# Mutating a helical minibinder against a Dietzia DUF4352 protein

The starting design is a 64-residue minibinder that lays two helices against a DUF4352 domain-containing protein from Dietzia.

Target sequence: MSAGEMIEQPAGKGGLIGCTGRDDCDLEFDVNSVSRHSCDSHSPEGDYELVRVEIEARARQEIAYPDALDVFNLGSWSALTDDGYTLRSLDVTANCPGSDYSLLMYGINAGEKVRNTIDFVVPTNVAKLQLQPAALDGGGWNWNITD

Starting design: MIRHSAKFYRKARIIFKKEMPRLEKENPEVELTMDDKVEIYKEFLDTGLPLETVYFAVVERKNQ

Here is the predicted structure of the unmutated complex.
Amino acid sequence: MSAGEMIEQPAGKGGLIGCTGRDDCDLEFDVNSVSRHSCDSHSPEGDYELVRVEIEARARQEIAYPDALDVFNLGSWSALTDDGYTLRSLDVTANCPGSDYSLLMYGINAGEKVRNTIDFVVPTNVAKLQLQPAALDGGGWNWNITD
Amino acid sequence: MIRHSAKFYRKARIIFKKEMPRLEKENPEVELTMDDKVEIYKEFLDTGLPLETVYFAVVERKNQ
Repeated sequence: MSAGEMIEQPAGKGGLIGCTGRDDCDLEFDVNSVSRHSCDSHSPEGDYELVRVEIEARARQEIAYPDALDVFNLGSWSALTDDGYTLRSLDVTANCPGSDYSLLMYGINAGEKVRNTIDFVVPTNVAKLQLQPAALDGGGWNWNITD
Repeated sequence: MIRHSAKFYRKARIIFKKEMPRLEKENPEVELTMDDKVEIYKEFLDTGLPLETVYFAVVERKNQ
């Protein structure tokens, strides 16, 4: 059972959600990169920085677990600081070019494939970005933030 | 942002997905950037007010 388990993933890896068998899952996703980002149109103040996440997701046509389509909502994301604190309720910005927030706001439809680029506003001492969907009962995935 | 239950986030996103396109269609003279829509979404989550209320509040602030 993987409930409550956090899986550390390298860039280009993601996860499977809503599996009814070992190879039969409602949603497959990859987080292609998690990196510190900057752009001219948004300069976070103080001890904050932007972390850009690039995601690809694919939902199968027939969904066994409807909650699988909702896993990327804003409440599913958190950050882990370099001294071990979990920060929830992360802020986001759409001020930088190339961002697409449809996955956060609208989710994914059955049979759909989407790419999204999301800029999180986090404290500069954040080491990892985490995705902890409620459906996984405290478990999920995390990625180191790269430069 | 205020932390909410997982059930709240799911319901809020379902409402947003259904109603935001309707509000945009009903108010075609209102031009919203992606940043405006993200602002509406964040305020909707933070306040718990009806989405339509938040939509017009943000639109009104933009028009000042």

On binder helix 1, R10 and R13 form salt bridges with the target's D67 and D70, while F16 rests against its M105 and Y106. On helix 2, V38 meets the target's A94, Y101 and M105, K42 pairs with its D91, and L45 leans on its L74.

Every structure and outcome here is computed, so binding is predicted rather than measured. Each step mutates the binder, starting from the best design so far.

## Step 1: M1N

Q: What does asparagine do at the binder's N-terminus?

A: M1N leaves predicted binding about the same. Methionine only grazes the target's L74, S89 and L90, and asparagine rests against its D91 instead. This loop position seems to contribute little either way, and M1 stays.

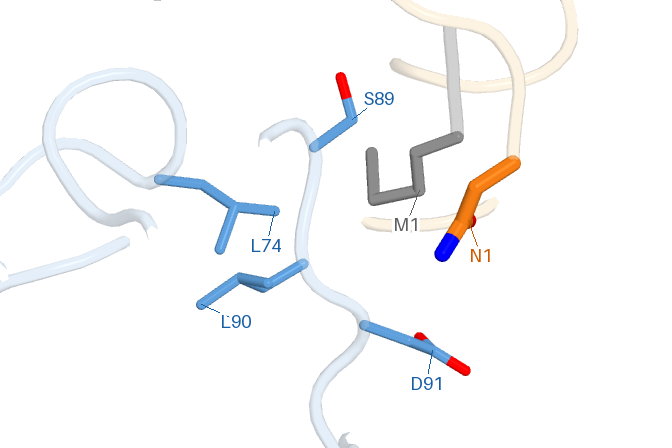
M1N near the target's L74, S89, L90 and D91, with the old side chain gray, the new one orange and target residues blue. In every panel, a dashed line is a polar contact in that particular model; a bond that most other predictions lack is treated as absent in the text.

## Step 2: R10K

Q: How does lysine compare with arginine at this helix 1 position?

A: R10K comes out level in the prediction. Lysine keeps the salt bridge to the target's D67 but gives up arginine's contact with D70. The positive charge may be what counts, and the design keeps R10.

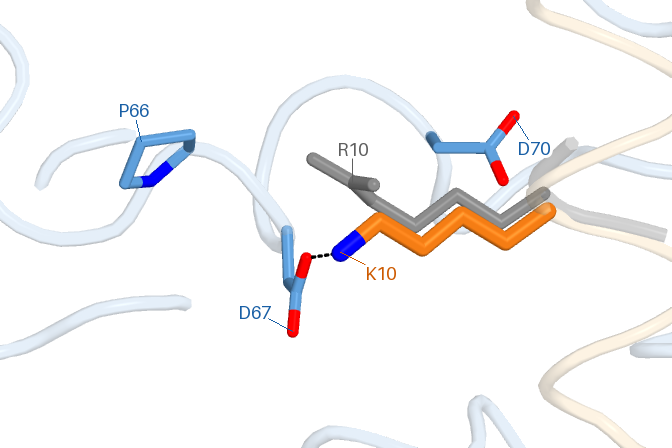
R10K with the target's P66, D67 and D70.

## Step 3: M34P

Q: What happens with proline near the start of helix 2?

A: Predicted binding is stronger with M34P. Both residues lie against the target's Y101, but the binder shifts. Its A6 reaches the target's A135, and its Y9 gains contact with A134 and a backbone hydrogen bond to N73. Some helix 2 contacts go, including Y41's hydrogen bond to the target's L104 backbone.

Proline often suits a helix's first turn, and its rigidity may favor the new seating. M34P is carried forward.

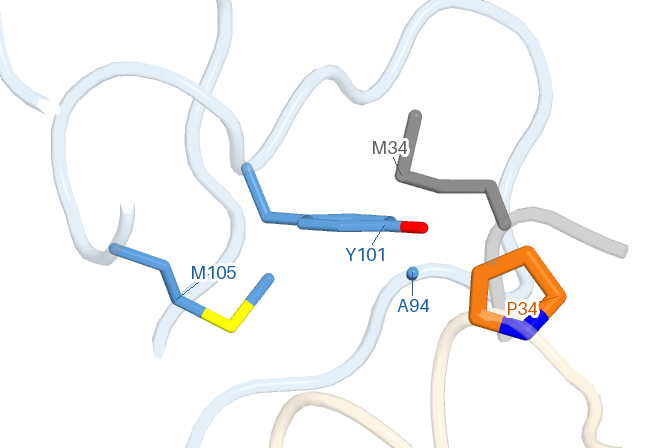
M34P with the target's A94, Y101 and M105.

## Step 4: Y9A

Q: What if this helix 1 tyrosine becomes alanine?

A: Y9A falls far behind in the prediction, with no reliable placement on the target. Tyrosine covers the target's N73, G75 and A134, and alanine's methyl group is probably too small to fill that space. Y9 is retained.

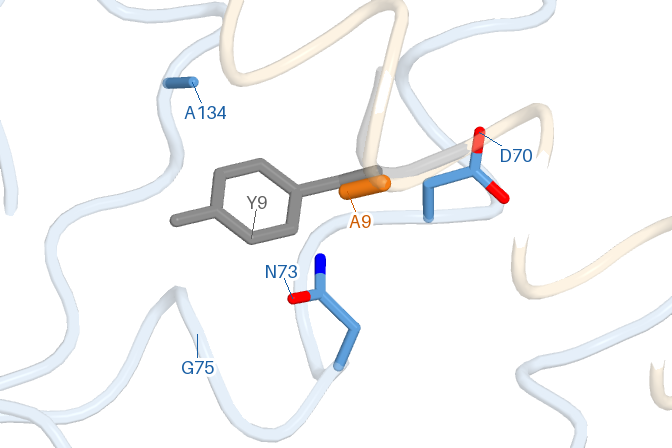
Y9A with the target's D70, N73, G75 and A134.

## Step 5: K17V

Q: How does valine fare in place of this helix 1 lysine?

A: K17V makes no real difference to predicted binding. Valine still touches the target's Y106 but cannot make lysine's hydrogen bond to N109, while the binder's R13 picks up the target's G107. That hydrogen bond looks dispensable, though K17 stays.

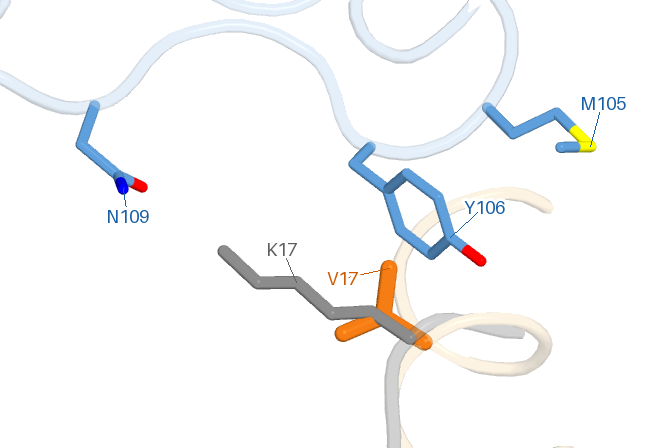
K17V with the target's M105, Y106 and N109.

## Step 6: D46M

Q: What follows from swapping aspartate for methionine on helix 2?

A: D46M weakens predicted binding. Aspartate hydrogen bonds to the target's S89, whereas methionine finds no lasting contact. The binder's K42 gains a hydrogen bond to the target's V92 backbone, but A6 and Y9 lose the contacts they gained in step 3. A polar partner for S89 may help hold the pose, and D46 remains.

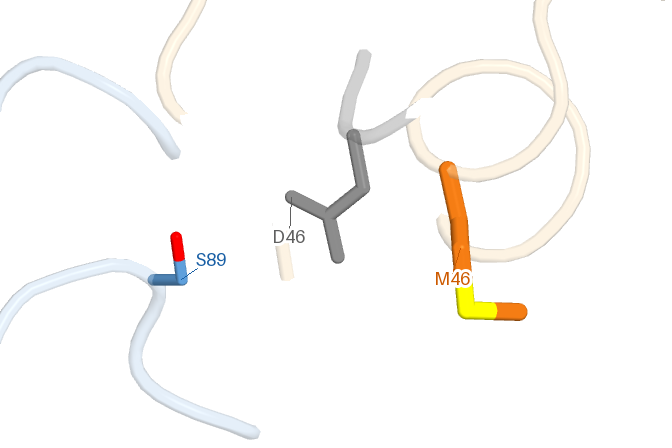
D46M with the target's S89.

## Step 7: K42Y

Q: What does tyrosine do in place of this helix 2 lysine?

A: Predicted binding is much weaker with K42Y, and no convincing pose emerges. Lysine runs along the target's L74, S89, L90 and D91, hydrogen bonding to S89 and forming a salt bridge with D91. A neutral, rigid ring cannot supply that charge and may fit poorly. K42 is kept.

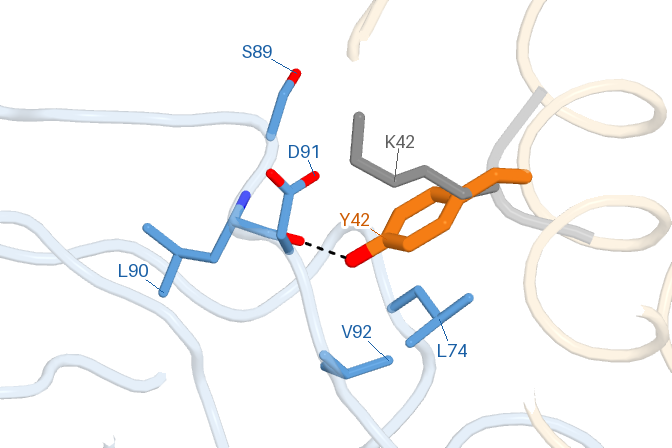
K42Y with the target's L74, S89, L90, D91 and V92.

## Step 8: F16Y and V38R

Q: What comes of one mutation on each helix?

A: F16Y with V38R lands far behind in the prediction, without a dependable pose. F16 normally sits against the target's M105 and Y106, and V38 against its V92, Y101 and M105. Adding a hydroxyl or a long, charged side chain could disturb these largely nonpolar contacts, but the two effects cannot be separated. Neither mutation is kept.

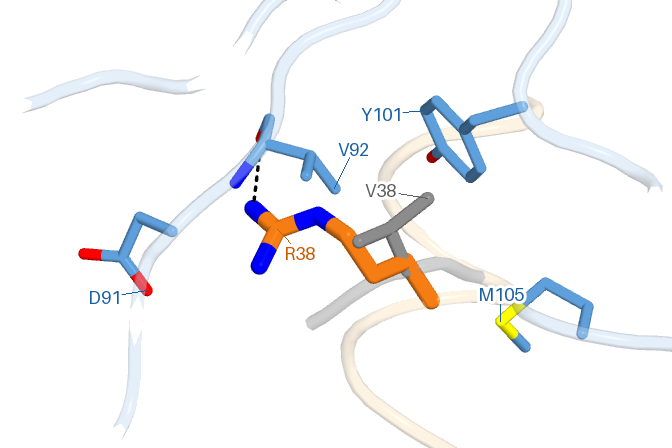
V38R with the target's D91, V92, Y101 and M105.

## Step 9: L45F

Q: How does phenylalanine compare with leucine on helix 2?

A: L45F comes out behind in the prediction. Leucine rests on the target's L74, while the ring only brushes N73 and M105. The binder's Y41 gains hydrogen bonds to the target's backbone, but Y9 loses its bond to N73, D35 its bond to T93, and R13 its contact with M105. The larger ring seems to unsettle its neighbors, so L45 stays.

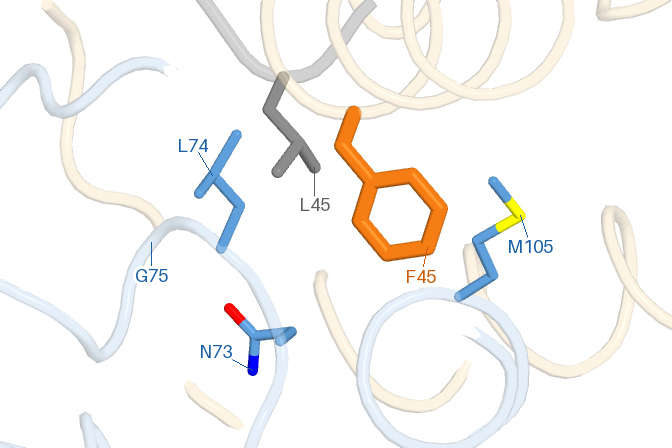
L45F with the target's N73, L74, G75 and M105.

## Step 10: V38I

Q: What does one more carbon do at this helix 2 position?

A: V38I strengthens predicted binding. Isoleucine meets the same target residues as valine, V92, Y101 and M105, and plausibly fills that hydrophobic patch more fully. Elsewhere, the binder's A6 reaches the target's D67, and K17 lets go of N109. V38I joins the best design so far.

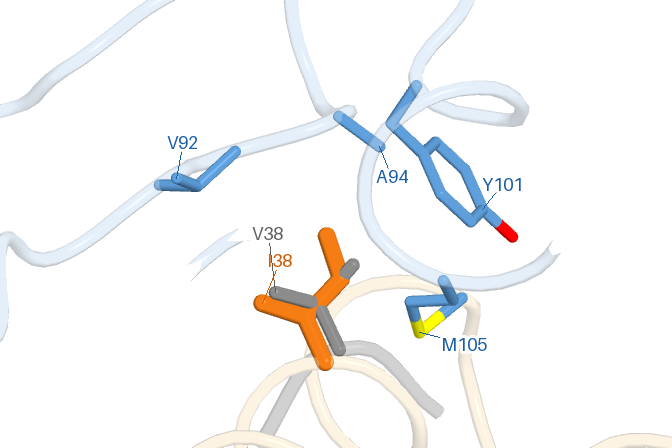
V38I with the target's V92, A94, Y101 and M105.

## Step 11: R3K and H4L

Q: What happens when two neighbors in the N-terminal loop change?

A: Together, R3K and H4L give weaker predicted binding. Neither arginine nor lysine holds a steady contact here, and leucine loses histidine's faint touch on the target's A134. The binder's R10 gains packing against the target's D67. These small changes don't explain the decline, and the pair is dropped.

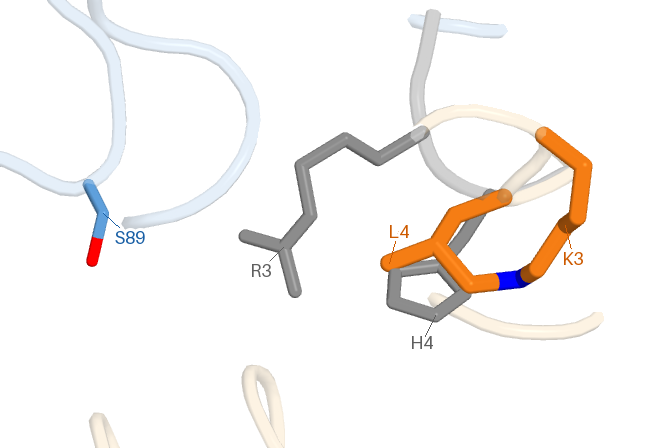
R3K and H4L with the target's S89.

## Step 12: I2K and D46E

Q: What about lysine in the N-terminal loop with glutamate on helix 2?

A: The prediction is about even for I2K with D46E. Position 2 stays clear of the target, and glutamate preserves the hydrogen bond to its S89, which fits a preference for a polar partner there. The binder's M1 and K17 gain contacts, while K42 loses some with the target's S89, L90 and D91. Neither mutation is adopted.

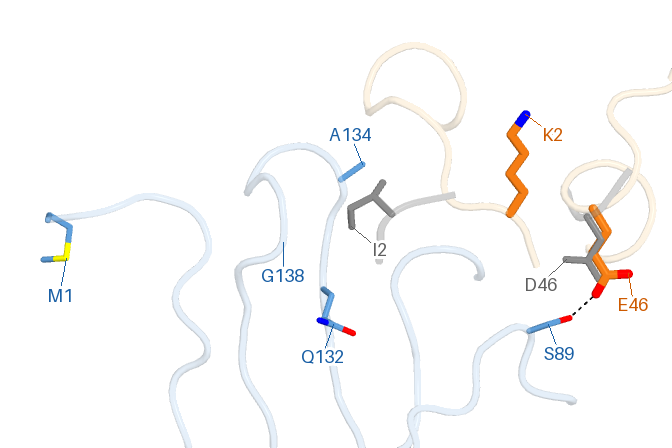
D46E and I2K with target residues including S89, Q132 and A134.

## Step 13: H4L

Q: What does this loop mutation do by itself?

A: H4L alone comes out behind in the prediction, so it could account for step 11. Histidine and leucine both only skim the target's A134, leaving no explanation in the contacts. H4 stays.

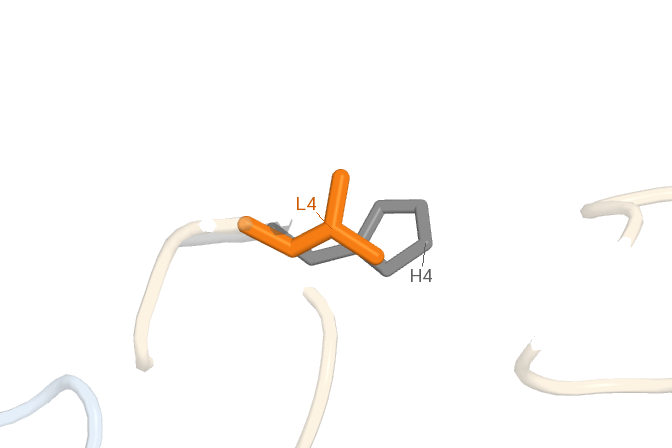
H4L, with no target residue near enough to be drawn.

## Step 14: I38D

Q: How does aspartate fare in place of this helix 2 isoleucine?

A: I38D makes predicted binding far weaker, and the binder has no trustworthy pose. Isoleucine nestles among the target's V92, Y101 and M105. Aspartate would offer less nonpolar surface and bury a charge, a likely cost that echoes the variant carrying V38R. I38 remains.

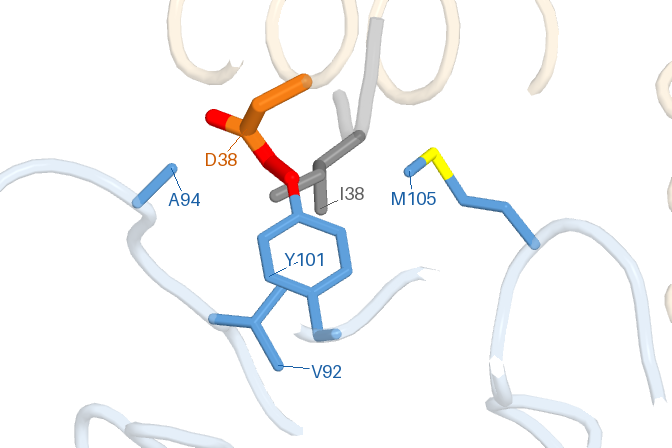
I38D with the target's V92, A94, Y101 and M105.

## Step 15: Y41Q and L45F

Q: What results from two mutations a turn apart on helix 2?

A: Y41Q with L45F trails in the prediction. Tyrosine hydrogen bonds to the target's N73 and touches L74 and M105, whereas glutamine engages only M105, including a hydrogen bond to its backbone. F45 now reaches the target's N73 and L74.

As in step 9, the binder's Y9 loses its bond to N73 and R13 its contact with M105, and this time R10's backbone bond to D70 also goes. L45F may again be responsible, leaving Y41Q's effect unknown. Both are discarded.

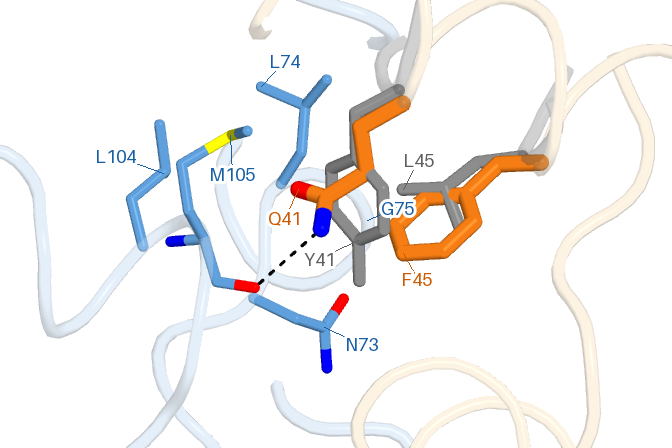
Y41Q and L45F with the target's N73, L74, G75, L104 and M105.

## Step 16: F8Q and Y9M

Q: What happens when two adjacent aromatics on helix 1 are replaced?

A: F8Q with Y9M comes out ahead in the prediction. Position 8 has no lasting target contact before or after. Methionine keeps the backbone hydrogen bond to the target's N73 and lies against N73 and G75, though it loses A134. The binder's M1 also gains the target's S89.

Alongside Y9A, this suggests position 9 needs bulk but not necessarily a ring. Neither mutation can be credited alone, and both are kept.

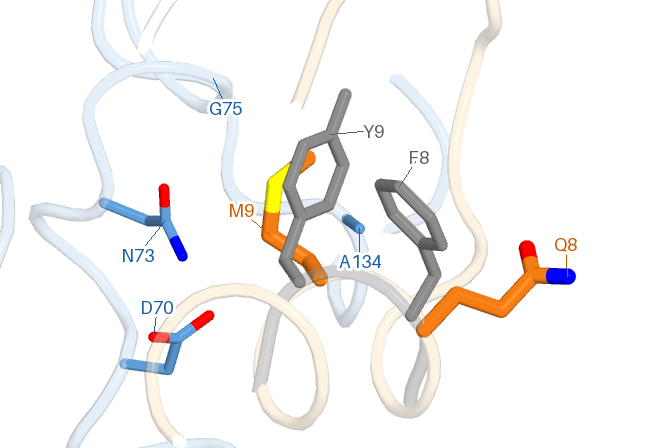
Y9M and F8Q with the target's D70, N73, G75 and A134.

## The resulting design

The best design overall carries F8Q, Y9M, M34P and V38I. Its modelled interface is confident, and its predicted binding is much stronger than the starting design's.

Final design: MIRHSAKQMRKARIIFKKEMPRLEKENPEVELTPDDKIEIYKEFLDTGLPLETVYFAVVERKNQ

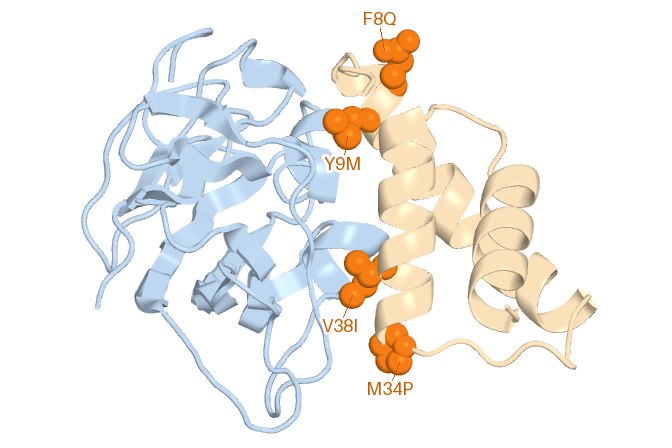
The whole final complex, with the target pale blue, the binder pale orange and side chains that differ from the start as orange spheres.

## What this target wants

On binder helix 1, the predictions favor a sizable side chain at position 9, over the target's N73 and G75, and accept either arginine or lysine at 10, opposite D67. R13 pairs with the target's D70 and F16 covers its M105 and Y106, though neither is changed alone.

On helix 2, they favor proline at 34, isoleucine at 38 against the target's V92 and Y101, and lysine at 42 for its D91. Leucine at 45 suits the target's L74, and an acidic hydrogen-bonding side chain at 46 suits its S89. The binder's Y41 lies between them and the M105 patch, hydrogen bonding to the target's N73.

The predictions argue most strongly against alanine at binder position 9, charge at 38 and tyrosine at 42. They also disfavor phenylalanine at 45, methionine at 46 and leucine at 4.